# Side-chain chemistry at a minibinder–acetyltransferase interface

A surface that mixes exposed hydrophobic groups with acids and amides poses a chemical problem: a binder must cover the former without stripping the latter of hydrogen-bonding partners. This work examined such a site on the [ribosomal protein bS18]-alanine N-acetyltransferase from Rhodospirillales, using a 66-residue minibinder. All structures and outcomes were computed, and none was tested experimentally.

Target sequence: MTTIIDATPAHAGVIAALHEMSFDASGDHWDEKSVAEILAMPGAFGLLIDIDGQPAGFILARLAADEAEIISIGIVEQARRQGLASDLLAAVRQRVQAKESRHLFLEVATDNSGAEAFYVSHGFKACGRRKDYYRRKNGRVDALVMRLEPVD

Starting binder sequence: SLRFRMSREEFREFMERMREENPDAIFYPYPNGDKEYYWFRFGDFWFVFRYDPDSDDFVVTVFDLL

Structure prediction before any mutation:
């Protein structure tokens, strides 16, 4: 049984732990303070998803002016491939659609073809590229900017 | 949140005790690259155990989920 709830500022530590568990030591590590700062931004919100009563994933998003951005989405490895990321994305899309004509966008590393394929399968299309956007141990990686067009 | 360390033997004993108190509990081991996590929920508390290979012990964090 899966359940989605709104994150509160008290959940910043839970989100930081889920982020660390979702992205291994090769990626950036977000601490509780960083997540709390994101949640404190105007228009920011977070969702948590449980499977069988256990925390399994999160999404952080921001509504600003006529646009919405997915800041981060993470599912712990053993809960992947069960549609949890799709459920979180659908919940964000419902919030975005309730605000009429908002564009939903995100950035994804060009070396992350799994994430890119996930967003394409949900209707996102590439609309830009940011050179040398992400840092890696052996250099930099471009960001692909992807956007979901409003429907109706 | 509460954070502390626990030896491998203490971890095994703690897990055995928690299973006795919660016979239907499921513990979720998460191998993640060169990191190893265990976690479970007890009531409103979420326990996360991260194995530290340098000290051969666990860093334990307890979150309040409310």
């Amino acid at each position: 049984m899966t359940t989605i709830i709104d994150a509160t500022p008290a959940h910043a530590g839970v989100i930081a732990a889920l982020h660390e568990m979702s992205f291994d030591a090769s990626g950036d590590h977000w601490d509780e303070k960083s997540v709390a700062e994101i949640l404190a931004m105007p228009g920011a919100f977070g969702l948590l998803i449980d499977i069988d009563g256990q925390p399994a994933g999160f999404i952080l998003a921001r509504l600003a002016a006529d646009e919405a951005e997915i800041i981060s989405i993470g599912i712990v490895e053993q809960a992947r491939r069960q549609g949890l990321a799709s459920d979180l994305l659908a919940a964000v899309r419902q919030r975005v659609q309730a605000k009429e004509s908002r564009h939903l966008f995100l950035e994804v590393a060009t070396d992350n073809s799994g994430a890119e394929a996930f967003y394409v399968s949900h209707g996102f299309k590439a609309c830009g590229r940011r050179k040398d956007y992400y840092r890696r141990k052996n250099g930099r990686v471009d960001a692909l900017v992807m956007r979901l067009e409003p429907v109706d | 949140s509460l954070r502390f360390r626990m030896s491998r033997e203490e971890f095994r004993e703690f897990m055995e005790r928690m299973r006795e108190e919660n016979p239907d509990a499921i513990f979720y081991p998460y191998p993640n690259g060169d990191k190893e996590y265990y976690w479970f929920r007890f009531g409103d508390f979420w326990f996360v155990f991260r194995y530290d290979p340098d000290s051969d012990d666990f860093v334990v964090t307890v979150f309040d989920l409310l």

The starting binder laid a β-sheet against a target helix bearing Gly13, Val14, Ala17, Glu20 and Met21, and reached the target's Gln54, Pro55, Val76 and Gln78. Each mutant was built from, and compared with, the best design so far, termed the baseline.

## Mutant 1: Y37E

According to the structural model, Y37E greatly decreased binding. The binder's Tyr37, on strand 3, had hydrogen-bonded to target Glu20 and lain against both that residue and Met21. With glutamate there, no reliable complex was predicted. Losing the ring and placing one carboxylate beside another probably both contributed.

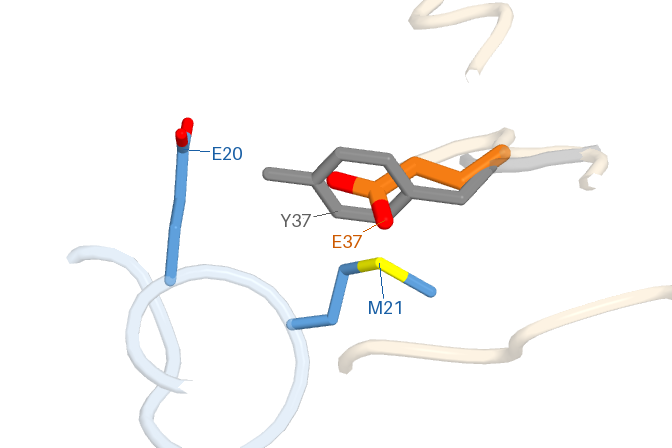
Y37E laid onto the earlier pose beside target Glu20 and Met21, with the old side chain gray, the new one orange and target residues blue. Dashes in these pictures mark polar contacts in a single prediction; some don't hold up in repeat predictions, and the text doesn't count them.

## Mutant 2: F63A

Against the baseline, F63A likely lost on binding by a wide margin. The binder's Phe63, on strand 5, had covered target Gly13, Val14 and Ala17, and the mutant could not be placed with confidence. These small residues leave a shallow nonpolar surface that a ring can cover but a methyl group presumably could not.

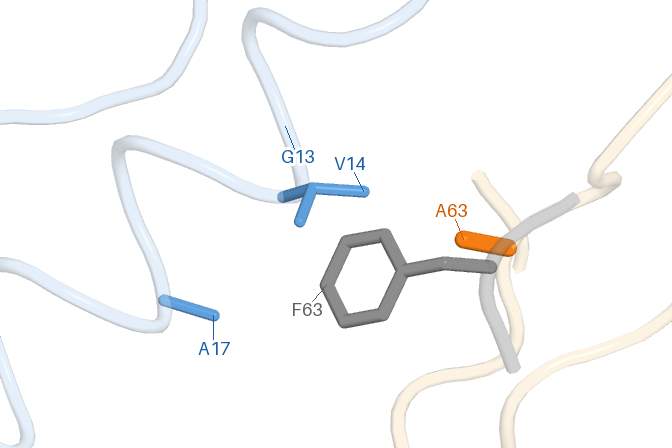
F63A laid onto the earlier pose near target Gly13, Val14 and Ala17.

## Mutant 3: Y28N, G33N, W39L

The interface with Y28N, G33N and W39L was likely worse than the baseline's. In the binder, loop residue Tyr28 had rested on target Gln54, Gly33 had grazed target Asp24, and Trp39 on strand 3 had contacted target Met21 and Gln54. No dependable pose emerged. Removing two aromatic surfaces may have mattered, but the changes were not separated.

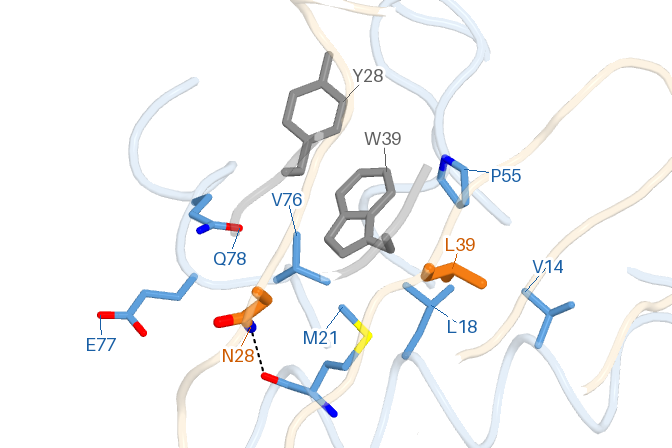
W39L and Y28N, with target residues including Met21, Pro55 and Gln78.

## Mutant 4: F63Y

Computationally, the binder carrying F63Y bound more favorably and became the baseline. Tyrosine kept the ring over target Gly13, Val14 and Ala17, while the binder's Arg50 gained packing against target Glu20. The hydroxyl had no evident partner, so the local contacts did not explain the gain.

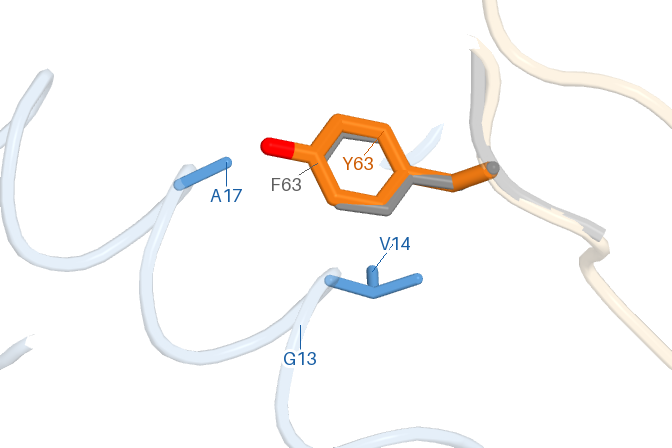
F63Y beside target Gly13, Val14 and Ala17.

## Mutant 5: I26N, F47Y, Y63F

The model indicated that I26N, F47Y and Y63F together decreased binding. Binder positions 26 (loop) and 47 (strand 4) made no persistent target contact before or after, and Phe63 covered the same patch as tyrosine. Elsewhere, the binder's Val48 left target Met21, and its Arg50 lost both packing and a salt bridge with target Glu20. The decline was consistent with undoing F63Y, although the other changes could have contributed.

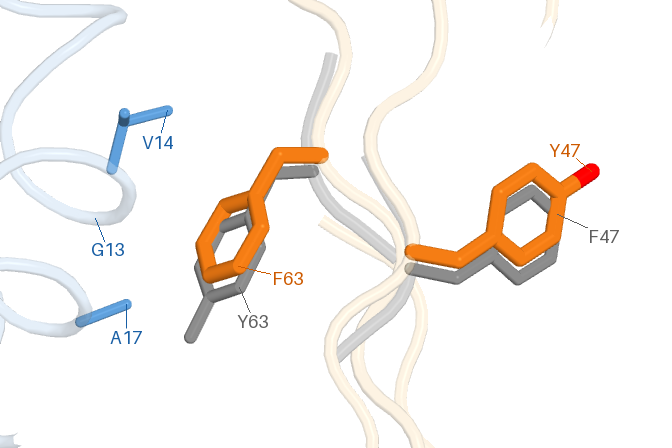
Y63F and F47Y, with target Gly13, Val14 and Ala17.

## Mutant 6: P29G, R41P, R50M

P29G, R41P and R50M likely lost heavily to the baseline, and no trustworthy pose was found. The backbone of binder Pro29 had hydrogen-bonded to target Gln78. Binder Arg41 had formed a salt bridge with target Asp50 and hydrogen bonds with Gly53 and Gln54, while binder Arg50 had paired with target Glu20. Glycine loosens a loop, proline removes a strand's backbone donor and methionine carries no charge, so any of the three could have been responsible.

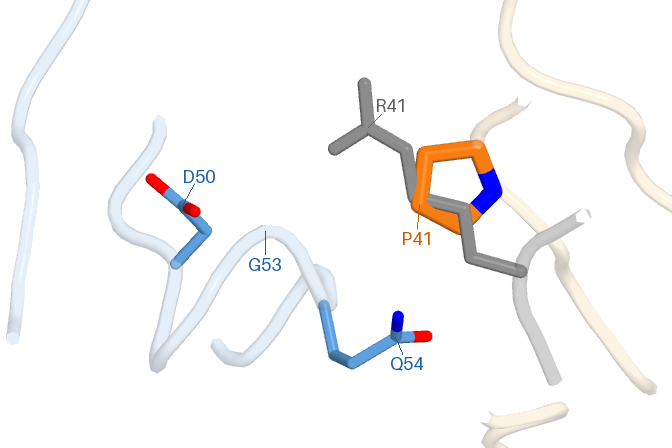
R41P near target Asp50, Gly53 and Gln54.

## Mutant 7: Y28W, Y30M, F40I

With Y28W, Y30M and F40I, the predicted interface was about equal to the baseline's, and the changes were not kept. Binder Trp28 extended tyrosine's contact with target Gln78 to Ile51, Ala56, Val76 and Ala79. On strand 2, binder Met30 packed against target Gln78, which Tyr30 had only brushed in this baseline, and position 40 remained marginal. Broader contact thus brought no net benefit.

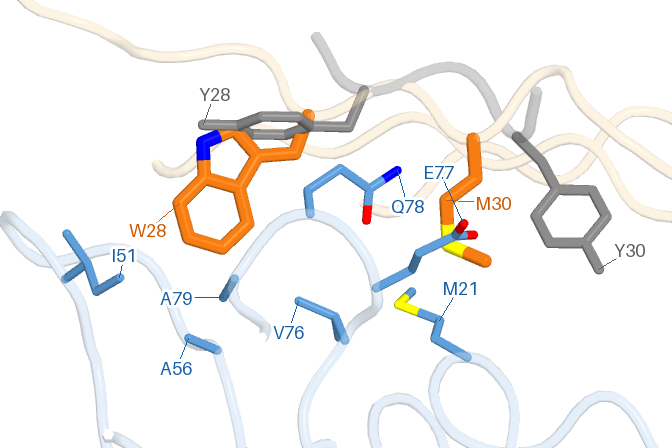
Y28W and Y30M, with target residues including Ile51, Val76 and Gln78.

## Mutant 8: P31F, W39M, V48F

In the calculations, the binder carrying P31F, W39M and V48F bound far more favorably, and it became the baseline. On strand 4, binder Phe48 spanned target Ala17, Glu20 and Met21, where valine had reached only Met21. Binder Met39 contacted target Val14 and Pro55, whereas tryptophan had lain on Met21. Position 31, on strand 2, touched the target only lightly before and after.

The pose shifted: binder Tyr30 gained hydrogen bonds to target Gln54 and the Pro55 backbone, binder Ser1 bonded to target Glu32, and binder Arg41 lost its hydrogen bonds. A larger ring beside a flexible methionine may have fitted the helix better, though no change could be credited alone.

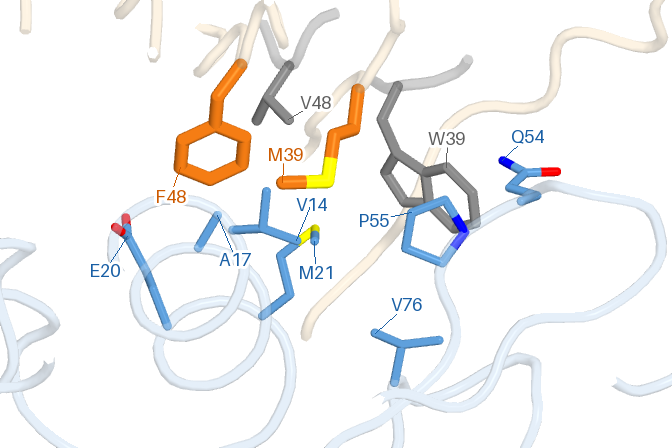
W39M and V48F, with target residues including Val14, Ala17, Glu20, Met21 and Pro55.

## Mutant 9: K35R

According to the model, K35R left binding essentially unaffected, so lysine was retained. On strand 3, binder Lys35 had skimmed target Ala25, whereas arginine hydrogen-bonded to the backbone of target Phe23. Binder Tyr28 gained packing on target Gln54, but binder Arg50 lost its packing on target Glu20. These small gains and losses may have cancelled.

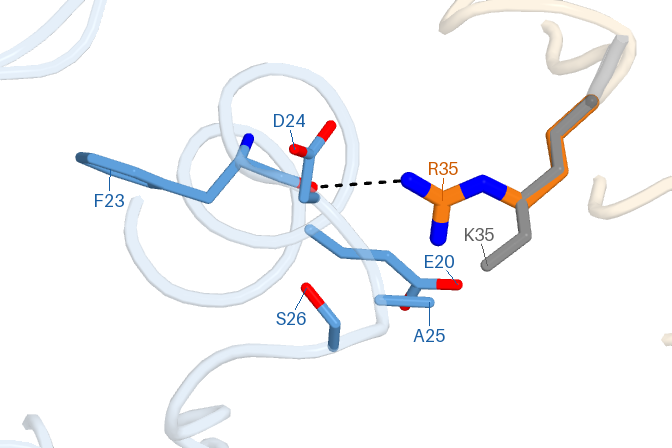
K35R beside the target segment containing Phe23, Asp24 and Ala25.

## Mutant 10: F31K

Against the baseline, F31K likely lost badly on binding. Binder Phe31 had only grazed target Met21, Glu77 and Gln78, and lysine made no lasting contact. The pose moved, costing binder Tyr30 its packing on target Met21 and its hydrogen bond to Gln54, while binder Tyr28 gained packing. The ring's own contacts did not explain so large a loss, suggesting that it helped position its strand.

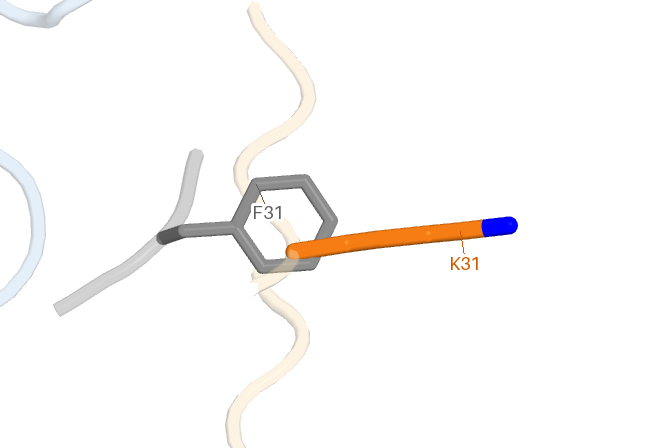
F31K, with the old binder laid onto the new pose and no target residue close enough to be drawn.

## Mutant 11: Y30N, R41Y, Y63F

The interface with Y30N, R41Y and Y63F was likely far worse than the baseline's. Binder Tyr30 had contacted target Met21, Gln54, Pro55, Val76 and Gln78, but asparagine retained only Met21. In a shifted pose, binder Tyr41 met target Gly53 and Gln54, where arginine had been disengaged, and binder Phe63 traded target Glu32 for Val14 and Ala17. Shortening residue 30 was a plausible, though unisolated, cause.

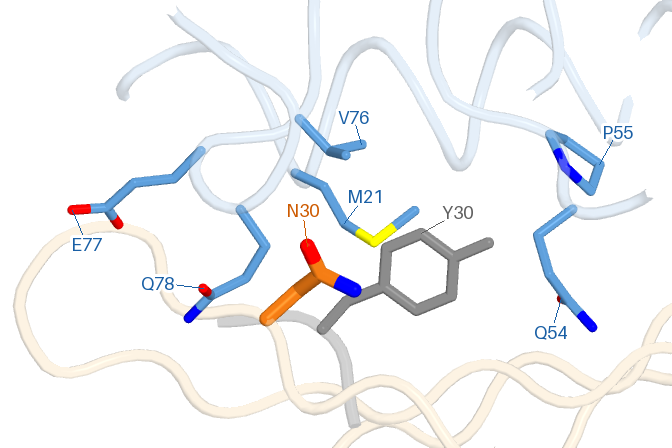
Y30N, with target residues including Met21, Gln54, Pro55, Val76 and Gln78.

## Mutant 12: M15K, Y28S, Y63F

Computationally, the binder carrying M15K, Y28S and Y63F bound more favorably and became the baseline. Its helical position 15 stayed away from the target, and Ser28 gave up the backbone hydrogen bond that Tyr28 had made to target Gln54. Binder Phe63 added target Val14 to tyrosine's contacts with Gly13 and Glu32. Binder Pro29 and Asn32 also lost hydrogen bonds, so the contacts offered little explanation for the improvement.

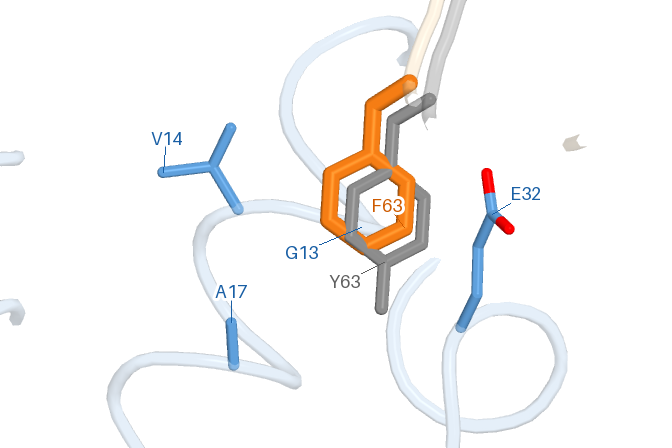
Y63F beside target Gly13, Val14, Ala17 and Glu32.

## Mutant 13: K35R, R41Y, R50K

The model indicated that K35R, R41Y and R50K greatly decreased binding. Binder Arg35 again bonded to the target Phe23 backbone, Tyr41 newly engaged target Asp50 and Pro55, and Lys50 preserved the salt bridge to target Glu20. These contacts did not account for the loss, which may have been indirect: binder Ser1 and Tyr30 lost hydrogen bonds to target Glu32 and Pro55, respectively.

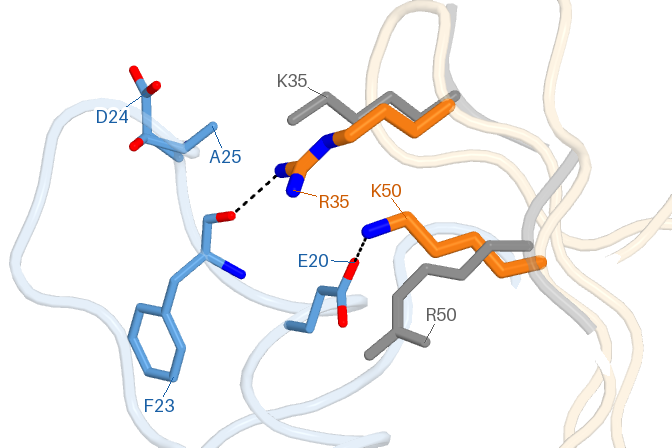
K35R and R50K, with target Glu20, Phe23, Asp24 and Ala25.

## Mutant 14: Y37F, R41Y, W46V

Y37F, R41Y and W46V likely tied with the baseline on binding and were not adopted. Binder Phe37 lost the hydrogen bond to target Glu20 but still covered Glu20 and Met21. On strand 4, binder Val46 kept tryptophan's contact with target Val14 but not Pro55, which binder Tyr41 now reached along with target Asp50. The ring at 37 therefore seemed more important than its hydroxyl, although compensation was possible.

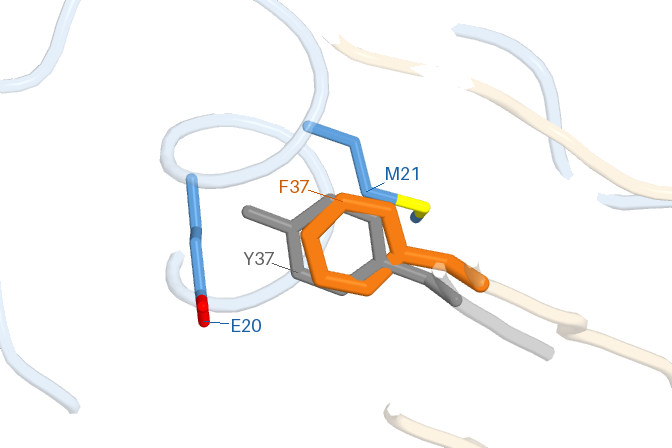
Y37F beside target Glu20 and Met21.

## Mutant 15: I26L, F31P, F63S

With I26L, F31P and F63S, the predicted interface was much poorer than the baseline's. Binder Leu26 lost isoleucine's contact with target Gln54, Pro31 only brushed target Glu77, and Ser63 scarcely reached target Gly13 and Val14. Binder Tyr30 lost its hydrogen bonds to target Gln54 and Pro55. The result agreed with the earlier single changes that removed the rings at 31 and 63.

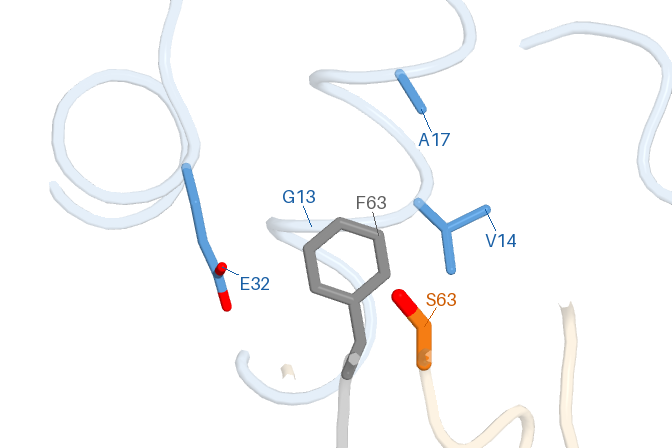
F63S near target Gly13, Val14, Ala17 and Glu32.

## Mutant 16: F31Y, G33Q, Y37H

In the calculations, the binder carrying F31Y, G33Q and Y37H bound far less favorably, with no credible pose. Binder Phe31 and Gly33 had lightly touched the region around target Glu77, while Tyr37 had engaged target Glu20 and Met21. Histidine offers a smaller, more polar ring, and replacing glycine can strain a loop, but the cause remained unresolved.

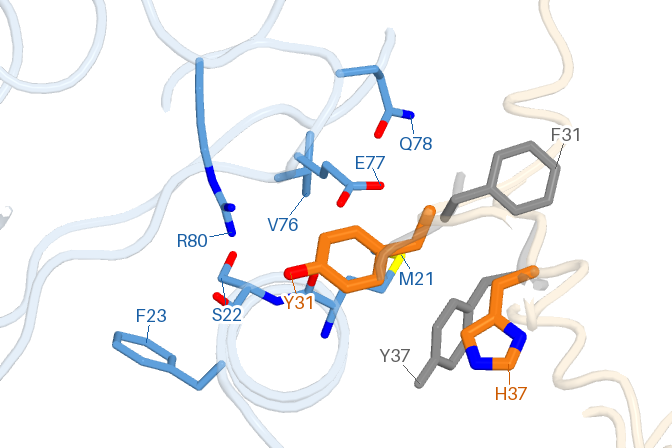
F31Y and Y37H laid onto the earlier pose, with target residues including Met21, Glu77 and Gln78.

## The resulting design and the target's preferences

Mutant 12 was the best design overall, with a confidently modelled interface and much better predicted binding than the start. It carried M15K, Y28S, P31F, W39M and V48F, with position 63 restored to phenylalanine.

Final binder sequence: SLRFRMSREEFREFKERMREENPDAIFSPYFNGDKEYYMFRFGDFWFFFRYDPDSDDFVVTVFDLL

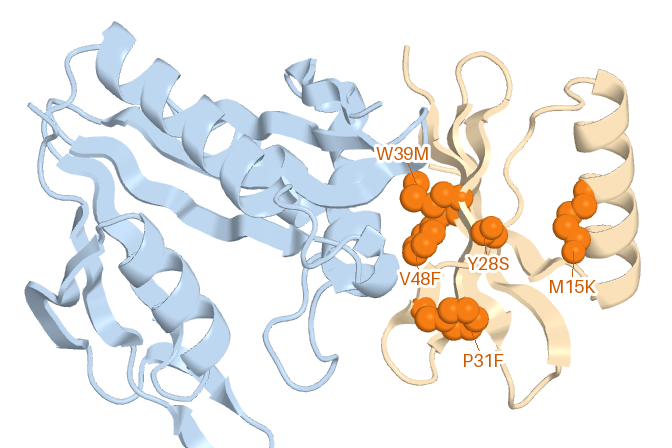
The final complex, with the target pale blue, the binder pale orange and side chains differing from the start as orange spheres.

The predictions favored aromatic coverage of the target helix: phenylalanine or tyrosine at binder position 63 over target Gly13 and Val14, and a six-membered ring at 37 over target Glu20 and Met21. The best design paired binder Phe48 with Met39 around target Ala17 and Met21, though their contributions were never separated. It also used Tyr30 to combine packing with hydrogen bonds to target Gln54 and Pro55, Arg50 to pair with target Glu20, and Phe31, apparently to maintain the pose. Binder positions 28, 35 and 46 seemed more tolerant.

The predictions argued against an acid at 37, a small residue at 63 and lysine at 31. Less certainly, they disfavored asparagine at 30 and proline at 41. Extra peripheral contacts did not reliably improve predicted binding, which appeared to depend more on keeping the central rings seated.